# Side-chain swaps in a minibinder against an archaeal putative 2'-deoxynucleoside 5'-phosphate N-hydrolase 1

Target sequence: MRIFFAGSIRGGRSMLPVYIHIVEMLKKQGHEVVSEHVASAGLEKIEARITDEEIFNNDVGFIDECECLVADVTIPSIGVGYEVGYAVSRSKHVLCVYREDAKVSAMVRGNKLVISVSYKNMEELEKMLALHLQSKIK

Starting binder sequence: QAEFLEVLLEFKEELEEAVEEAEEELEGEDEEELYEELLQEGYGMMVMFGAAYAQNGGTMTREELESLPSSMLRAFRRDIRARRRRQ

Structure prediction before any mutation:
């Protein structure tokens, strides 16, 4: 399945290893990740050199190409909300994941427009990705 | 529709600006928690706008496209002010 992965650049170095690991899990499970730039080391520096308009125009093209958007919402971000909102506007399937210990509000957890699931660790996350995306795998 | 993308980006920027302005004025021991709550509220507003557009089949005028974000932004700024007064 073609997947766009979204994660907050506010997560910085603390979350980049998690985002990279998520992209690797998706590829291992047989998916094509159409945008890996958020998970790249040093992406924060690259985006600081690119205008906000250029960044969002590129993301729109990648989101249009995907069948599903997967977002980690552990670190709250209006930027990730923009990407999720666009995917919803295009009727894409959206899966949001977050760490169980994150303070994710009921407005995010209970949003019926997307599927939201928590994870305790990377092993559980891998199982959740496989479970929620397996209906698209033959 | 190109107009939807323009409005969506403008809304994102306005929400981010409102949070940044609030962050510059945040004080007290709960400031970081309040900041994170505002970001999650902004996240939800972005998603709700995308859903509203999908429900309208992409046939909205510019005025219609701006109506919901403008209303949500006013509510967002009102909430920020109310939270600050309770400090």
């Amino acid at each position: 399945m073609r997947i766009f992965f979204a994660g907050s650049i506010r997560g910085g170095r603390s979350m980049l290893p998690v985002y990279i690991h998520i992209v690797e899990m998706l590829k291992k499970q047989g998916h094509e990740v159409v945008s890996e730039h958020v998970a790249s080391a040093g992406l924060e520096k690259i985006e600081a050199r690119i205008t906000d308009e250029e960044i969002f125009n590129n993301d729109v093209g990648f989101i249009d190409e995907c069948e599903c958007l997967v977002a980690d919402v552990t670190i709250p971000s209006i930027g990730v909300g923009y990407e999720v909102g666009y995917a919803v506007s295009r009727s894409k399937h959206v899966l949001c994941v977050y760490r169980e210990d994150a303070k994710v509000s009921a407005m995010v957890r209970g949003n019926k427009l997307v599927i939201s699931v928590s994870y305790k660790n990377m092993e559980e996350l891998e199982k959740m990705l496989a479970l929620h995306l397996q209906s698209k795998i033959k | 529709q190109a107009e939807f993308l323009e409005v969506l980006l403008e809304f994102k920027e306005e929400l981010e600006e409102a949070v940044e302005e609030a962050e510059e004025e945040l004080e007290g021991e709960d400031e970081e928690e309040l900041y994170e709550e505002l970001l999650q509220e902004g996240y939800g507003m972005m998603v709700m706008f995308g859903a509203a557009y999908a429900q309208n089949g992409g046939t909205m005028t510019r005025e219609e496209l701006e109506s919901l974000p403008s209303s949500m932004l006013r509510a967002f700024r009102r909430d920020i002010r109310a939270r600050r007064r309770r400090q």

The target was putative 2'-deoxynucleoside 5'-phosphate N-hydrolase 1 from Archaea, or possibly one domain of it. The site centred on a target helix bearing Ile78, Gly81, Tyr82, Val84, Tyr86 and Ser89, bordered by loop residues including Arg10, Pro76, Lys103 and Leu113.

The 87-residue binder met this surface with two helices. From helix 1, Leu5, Leu8 and Lys12 lay against the target's tyrosines. From helix 2, Leu39, Tyr43, Met46 and Val47 covered a largely nonpolar stretch, while Gln40 hydrogen-bonded to the target's backbone.

All structures and effects on binding here were a prediction model's plausible guesses, not measurements. A script chose the swaps, and each design was compared with its parent sequence, the best one found up to that point.

## Design 1: L8M, L39W, V47Y

With L8M, L39W and V47Y, predicted binding was weaker. The binder's Val47 had rested on target Val84 and Leu113; the larger tyrosine instead reached Val88 and Val114 and hydrogen-bonded to Asn111. Binder Trp39 traded target Pro76 for Ser77, while Met8 kept the target's tyrosines and added Gly85. A new hydrogen bond did not guarantee a gain, perhaps because it came at the cost of existing packing.

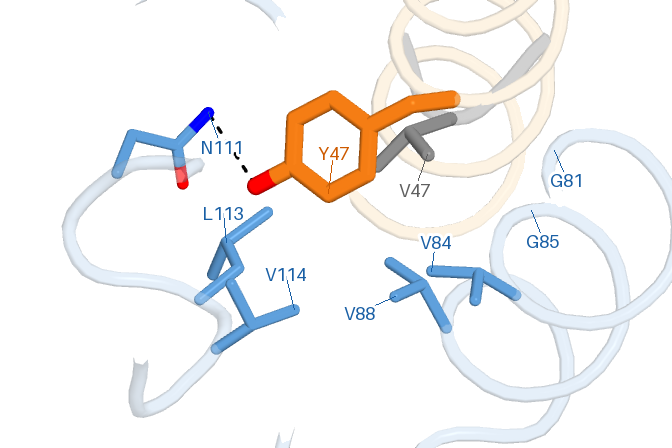
V47Y near target Val84, Val88 and Asn111, with the old side chain gray, the new one orange and target residues blue. Only one of the repeated predictions is pictured each time, with dashes for its possible hydrogen bonds; some don't hold up in repeat predictions, and the text doesn't count them.

## Design 2: L9M, Y35W, G44M

The swaps L9M, Y35W and G44M were predicted to be harmless but brought no advantage. On binder helix 2, Met44 reached target Met107, Val108 and Asn111, where glycine had only grazed Met107. Binder Met9 found target Phe56, and Trp35 made no lasting contact. The added packing did not explain the flat outcome, and the parent sequence stayed.

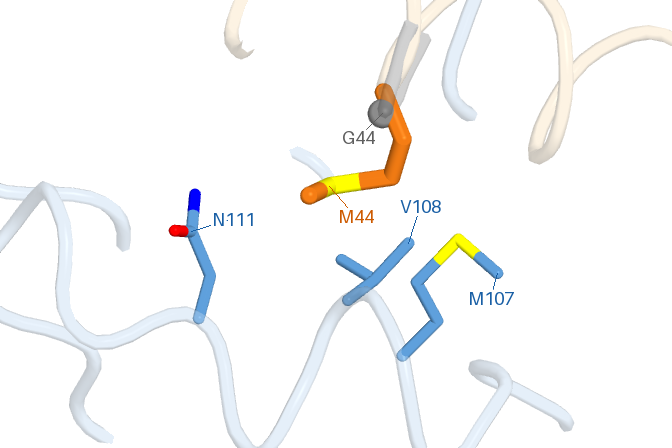
G44M beside target Met107, Val108 and Asn111.

## Design 3: L9Q, Q40A, A54K

Combining L9Q, Q40A and A54K left predicted binding about the same, and the swaps were not kept. Shortening binder Gln40 removed its hydrogen bonds to the backbone of target Lys103 and Ser105. Meanwhile, binder Gln9 met target Phe56, Lys54 hydrogen-bonded to target Ser91, and Glu37 formed a salt bridge with target Lys103. Either the glutamine's bonds were worth little or these gains offset their loss.

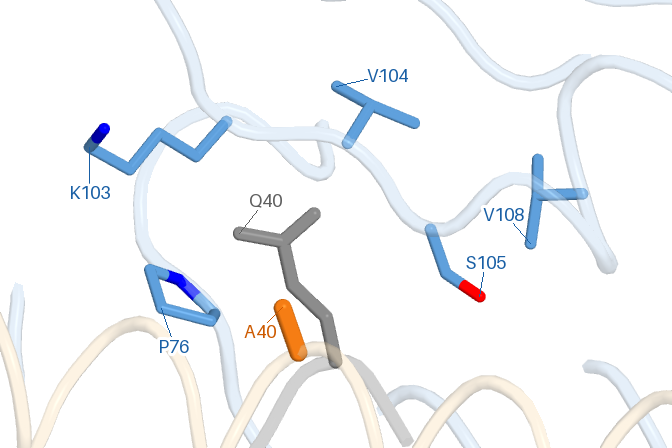
Q40A near target Pro76, Lys103 and Ser105.

## Design 4: Y35K, L39M, G50L

Y35K, L39M and G50L, all on helix 2, made a far poorer predicted binder. The model could not place it reliably, leaving the new contacts unknown. In the parent sequence, Leu39 had lain against target Arg10, Pro76 and Ile78, and Gly50 had skimmed target Gly85, Val88 and Ser89. Leucine may have been too large for that close approach between helices.

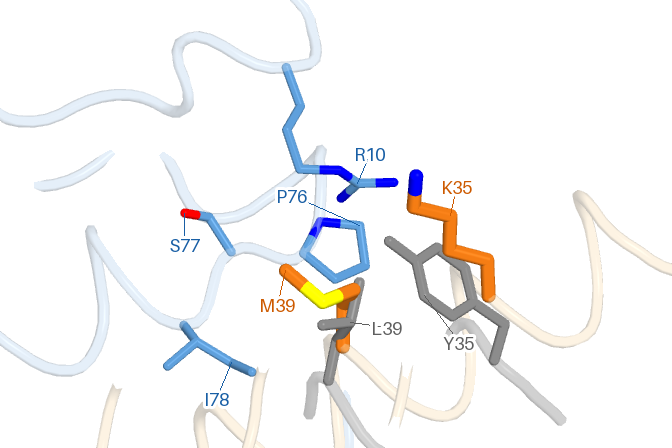
L39M and Y35K with target Arg10, Pro76 and Ile78.

## Design 5: K12M, V47H, A51W

Together, K12M, V47H and A51W were predicted to impair binding severely, and no trustworthy bound arrangement emerged. Binder Lys12 had contacted target Tyr82, while Val47 and Ala51 had shared target Leu113. A polar histidine and a bulky tryptophan one helical turn apart could have crowded that nonpolar patch.

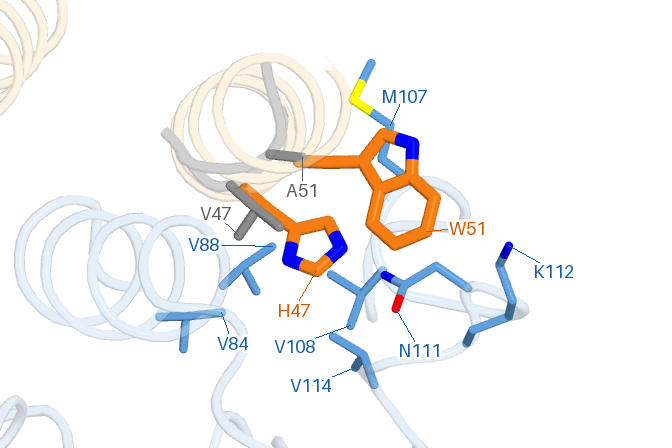
V47H and A51W with target Val84, Val88 and Asn111.

## Design 6: Q40W, G50L, A54N

After Q40W, G50L and A54N, predicted binding was much weaker. Binder Trp40 spread across target Pro76, Val104, Ser105 and Val108, Leu50 pressed on target Gly85, and Asn54 made only glancing contacts. Elsewhere, the binder's Leu5, Val47 and Ala51 lost target Val60, Val84 and Leu113, respectively. The larger side chains may have propped the surfaces apart.

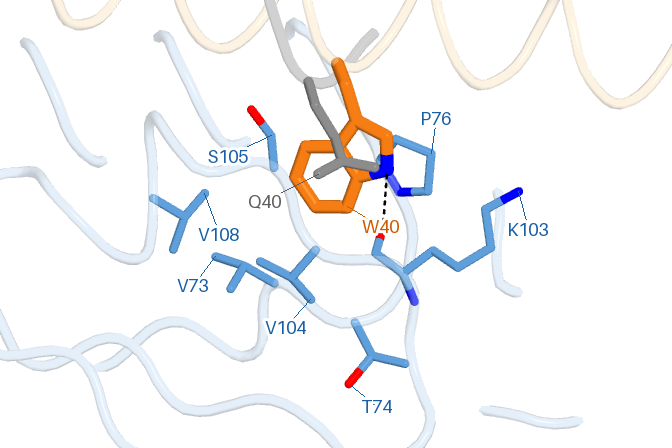
Q40W among target Pro76, Lys103, Val104, Ser105 and Val108.

## Design 7: K12L, Y43E, A51S

The set K12L, Y43E and A51S was predicted to improve binding and became the parent sequence. Binder Tyr43 had covered target Val73, Val80, Gly81 and Val108; glutamate kept Gly81 and hydrogen-bonded to the backbone of Ser77. That serine lay just before the target helix, and exposed backbone NH groups at a helix's start often suit a carboxylate.

Binder Leu12 kept target Tyr82 and added Ile78, a natural partner for a nonpolar side chain. Binder Ser51 exchanged alanine's contact with target Leu113 for a hydrogen bond to Asn111. Any of these swaps could have contributed, and the gain came despite binder Gln40 losing its bonds to the target's backbone.

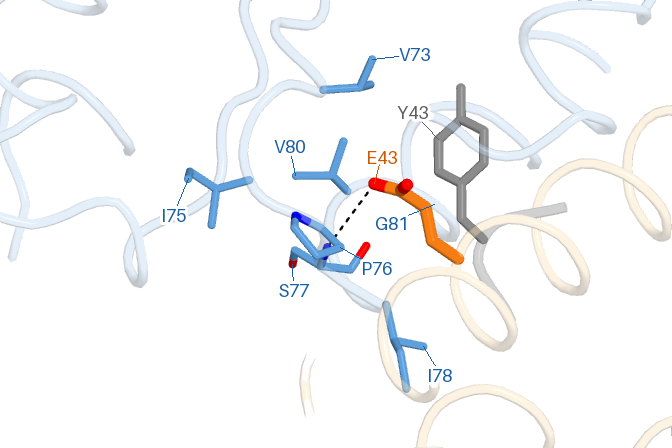
Y43E near target Val73, Ser77 and Gly81.

## Design 8: Q1S, Q40A, E41F

Adding Q1S, Q40A and E41F gave a better predicted binder, and all three were carried forward. Binder Glu41 had lacked a steady partner, whereas phenylalanine settled against target Met107; aromatic rings generally pair well with methionine. Binder Ala40 gave up glutamine's packing along target Lys103 to Ser105, and position 1 stayed out of the interface. Phe41 seemed the likeliest contributor, although it was not tested alone.

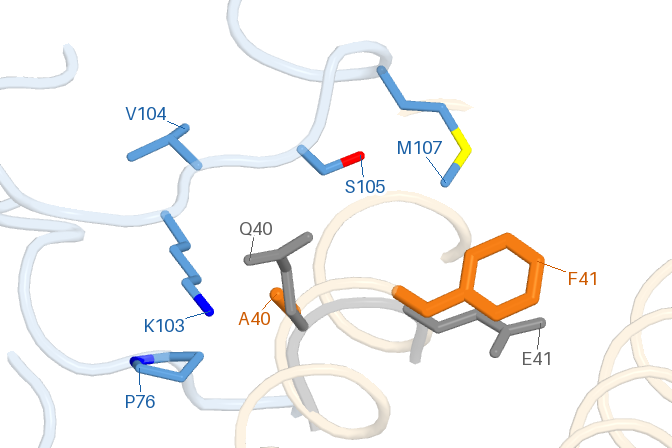
Q40A and E41F beside target Lys103, Ser105 and Met107.

## Design 9: L8Y, F41M, M45I

L8Y, F41M and M45I were predicted to be harmful. Binder Tyr8 retained leucine's partners, target Tyr82 and Tyr86, and added hydrogen bonds to their backbone. However, binder Met41 lost target Met107, and Ile45 only brushed it. The binder's Leu15 and Met46 also came away from target Ile78. The lost nonpolar packing plausibly outweighed the polar gains.

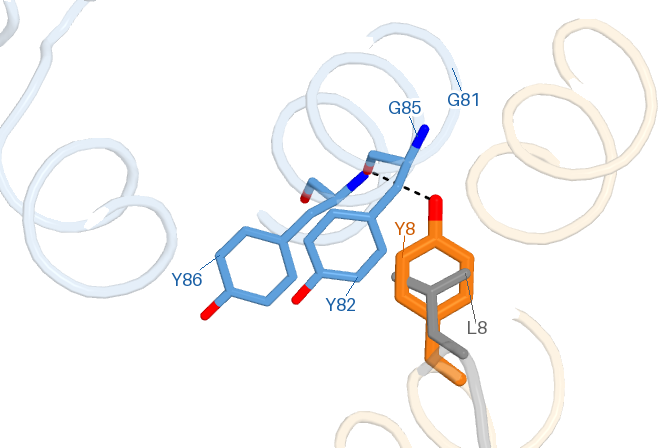
L8Y against target Tyr82, Gly85 and Tyr86.

## Design 10: L15W, L39F, A54I

With L15W, L39F and A54I, predicted binding fell sharply, and the binder's placement became uncertain. Its Leu15 and Leu39 had both touched target Ile78, and Ala54 had touched target Val88. Each swap stayed hydrophobic but added bulk, suggesting that at least one exceeded the available room.

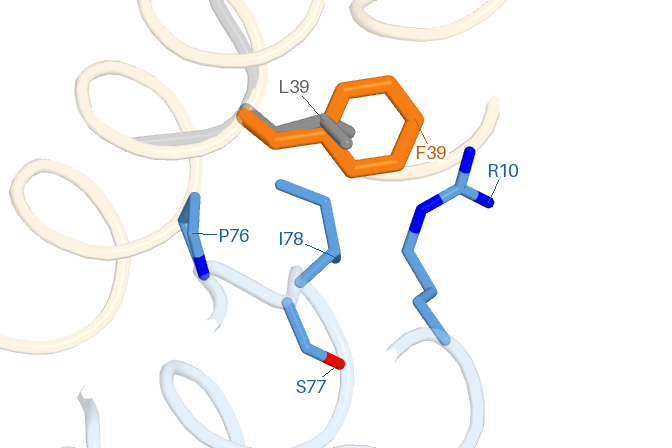
L39F with target Arg10, Pro76 and Ile78.

## Design 11: F4H, L8P, A40G

Introducing F4H, L8P and A40G produced a much poorer predicted binder. Position 4 lost target Ser89, and Pro8 kept target Tyr82 but not Tyr86. The binder shifted, with its Leu5 and Leu12 leaving target Tyr82. Binder Gly40, like the alanine before it, hardly met the target. Proline lacks the backbone NH that a helix relies on, so helix 1 may have been distorted.

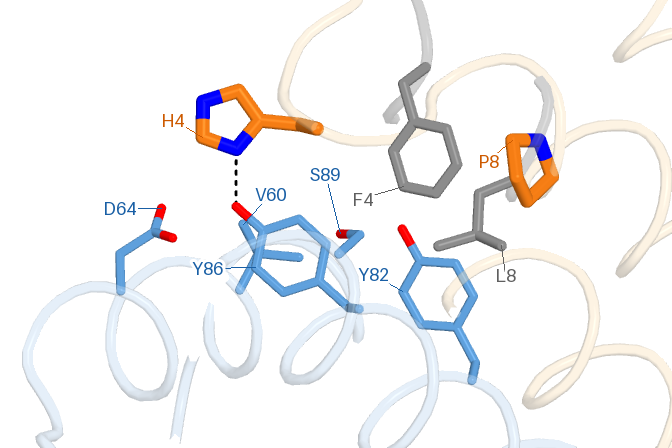
L8P and F4H near target Tyr82, Tyr86 and Ser89.

## Design 12: Y35I, E36R, L39F

The helix 2 swaps Y35I, E36R and L39F were predicted to be very harmful. In the parent sequence, Tyr35 had lain against target Arg10 and hydrogen-bonded to it; isoleucine did neither. Binder Phe39 lost target Ile78, and Arg36 kept target Pro76 but brought positive charge toward Arg10. The binder's distant Phe4 and Leu5 also lost contacts, suggesting that the disturbance spread along the interface.

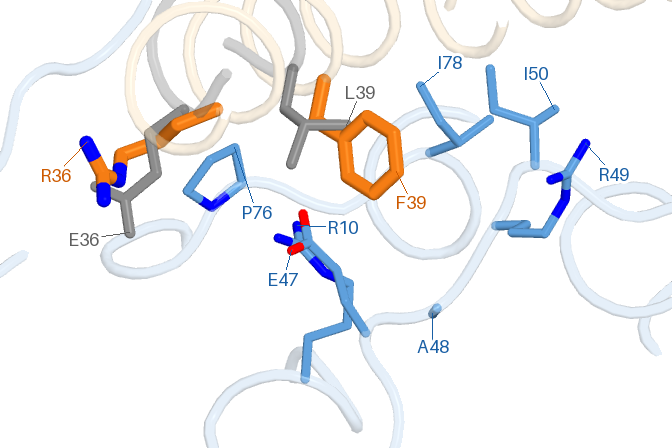
L39F and E36R around target Arg10, Pro76 and Ile78.

## Design 13: A40E, V47A, S51A

A40E, V47A and S51A weakened predicted binding greatly. Binder Glu40 gained hydrogen bonds to the backbone of target Val104 and Ser105. But binder Val47 had nestled among target Gly81, Val84 and Val108, a space alanine seemed too small to fill. Removing the hydroxyl of binder Ser51 also ended its bond to target Asn111, and the binder moved on the surface.

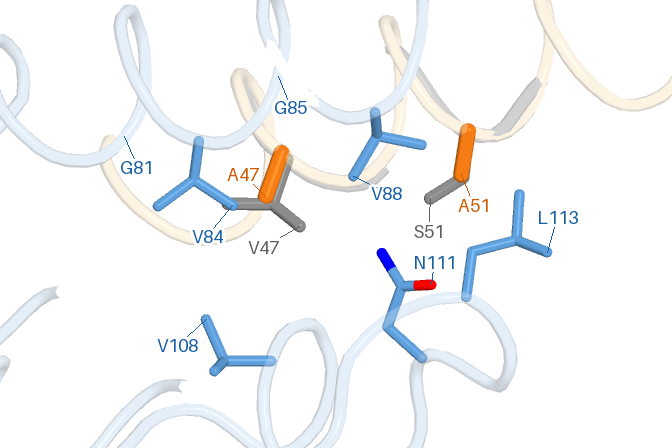
V47A and S51A facing target Gly81, Val84, Val108 and Asn111.

## Design 14: E43M, G44W, G50M

The combination of E43M, G44W and G50M was predicted to impair binding heavily, leaving no dependable model of the complex. Methionine could not reproduce the hydrogen bond from binder Glu43 to target Ser77, and both glycines had sat close to the target. Lost polarity and crowding were each plausible causes, although position 44 had accepted methionine in design 2.

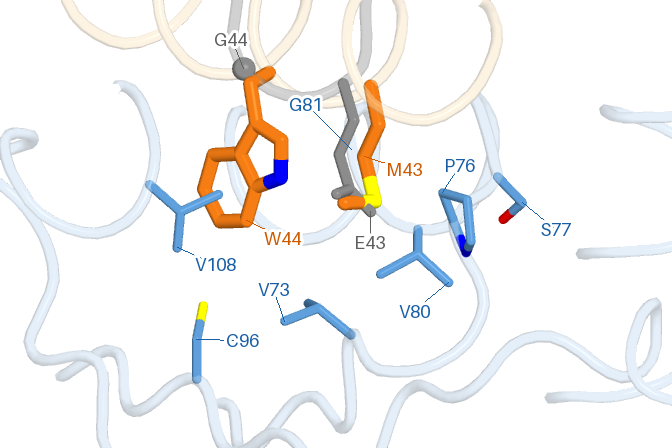
E43M and G44W with target Val73, Ser77, Gly81 and Val108.

## Design 15: L8K, A40G, M45E

Following L8K, A40G and M45E, predicted binding was far weaker, and the model found no convincing placement. Binder Leu8 had rested on target Tyr82 and Tyr86, and Met45 on target Met107. Charged groups are costly to take out of water, which probably made them poor substitutes here. Glycine may also have loosened binder helix 2.

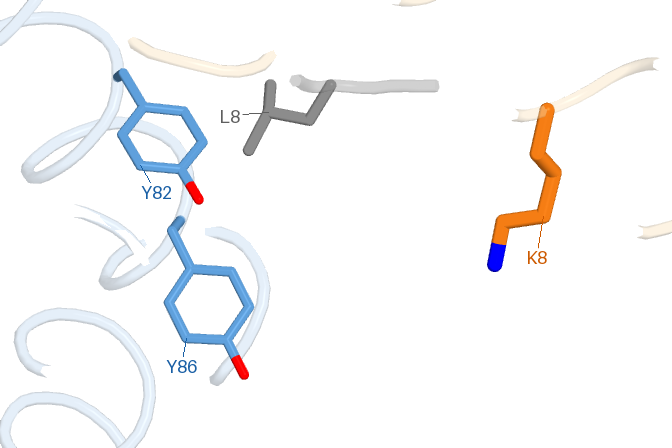
L8K, with the variant laid onto the parent sequence's pose, beside target Tyr82 and Tyr86.

## Design 16: M45L, T59R, R85K

M45L, T59R and R85K made no appreciable difference to predicted binding, so the parent sequence was retained. Binder Leu45 preserved methionine's contact with target Met107, consistent with one nonpolar side chain standing in for another. Binder positions 59, in a loop, and 85, in helix 3, had no stable target contact before or after.

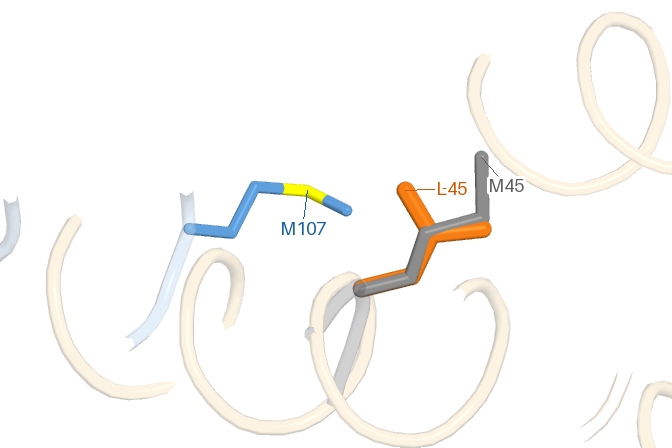
M45L next to target Met107.

## Design 17: F4I, F41I, Y53K

The swaps F4I, F41I and Y53K yielded a far poorer predicted binder. Binder Ile4 lost target Ser89 and Ile41 lost target Met107, while Lys53 still touched target Ser89, as tyrosine had. Isoleucine is hydrophobic but shorter than phenylalanine and branched near the backbone, so it may have lacked the necessary reach.

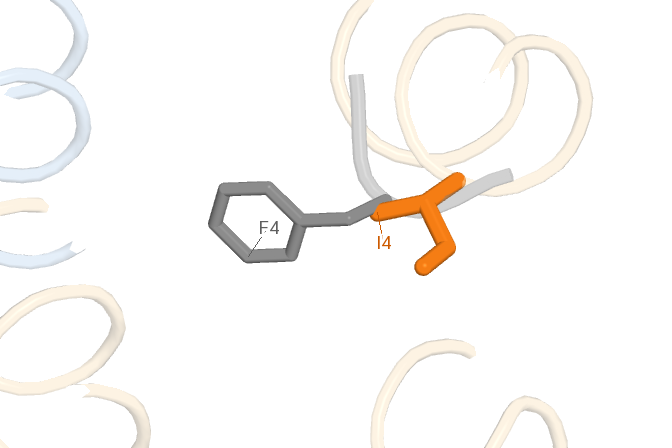
F4I, with the old binder laid onto the new pose and no target residue close enough to draw.

## The resulting binder

The best predicted binder overall was design 8, which carried Q1S, K12L, Q40A, E41F, Y43E and A51S relative to the start. Its interface was modelled with confidence.

Final sequence: SAEFLEVLLEFLEELEEAVEEAEEELEGEDEEELYEELLAFGEGMMVMFGSAYAQNGGTMTREELESLPSSMLRAFRRDIRARRRRQ

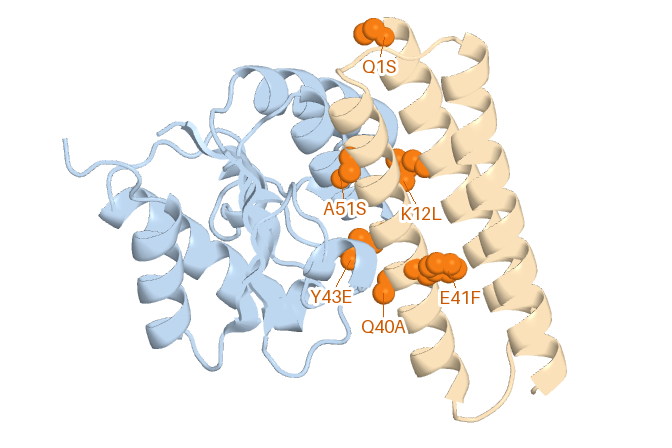
The whole final complex, with the target pale blue, the binder pale orange and side chains that differ from the start as orange spheres.

## What this target wants from a binder

The predictions favored moderately sized nonpolar side chains along the target helix. Binder Leu5, Leu8 and Leu12 covered the region around target Tyr82, Leu39 and Met46 met target Ile78, and Val47 sat against target Val84. Beside this core, they favored phenylalanine at binder position 41, with methionine or leucine at 45, against target Met107.

The favored polar side chains had specific partners: binder Glu43 with the backbone of target Ser77, Ser51 with target Asn111, and Tyr35 with target Arg10. Binder Glu33 and Glu37 paired with target Lys103, while alanine sufficed at binder position 40.

Because swaps came in groups, the cautions for individual positions remained inferences. Every design that replaced binder Phe4, Leu8, Leu39, Phe41, Val47 or Gly50 had weaker predicted binding. The predictions thus argued against bulk at binder positions 39 and 50, a change of size at 47, proline or charge at 8, and loss of the aromatic rings at 4 and 41. They gave little reason to pursue extra hydrogen bonds at the expense of that packing.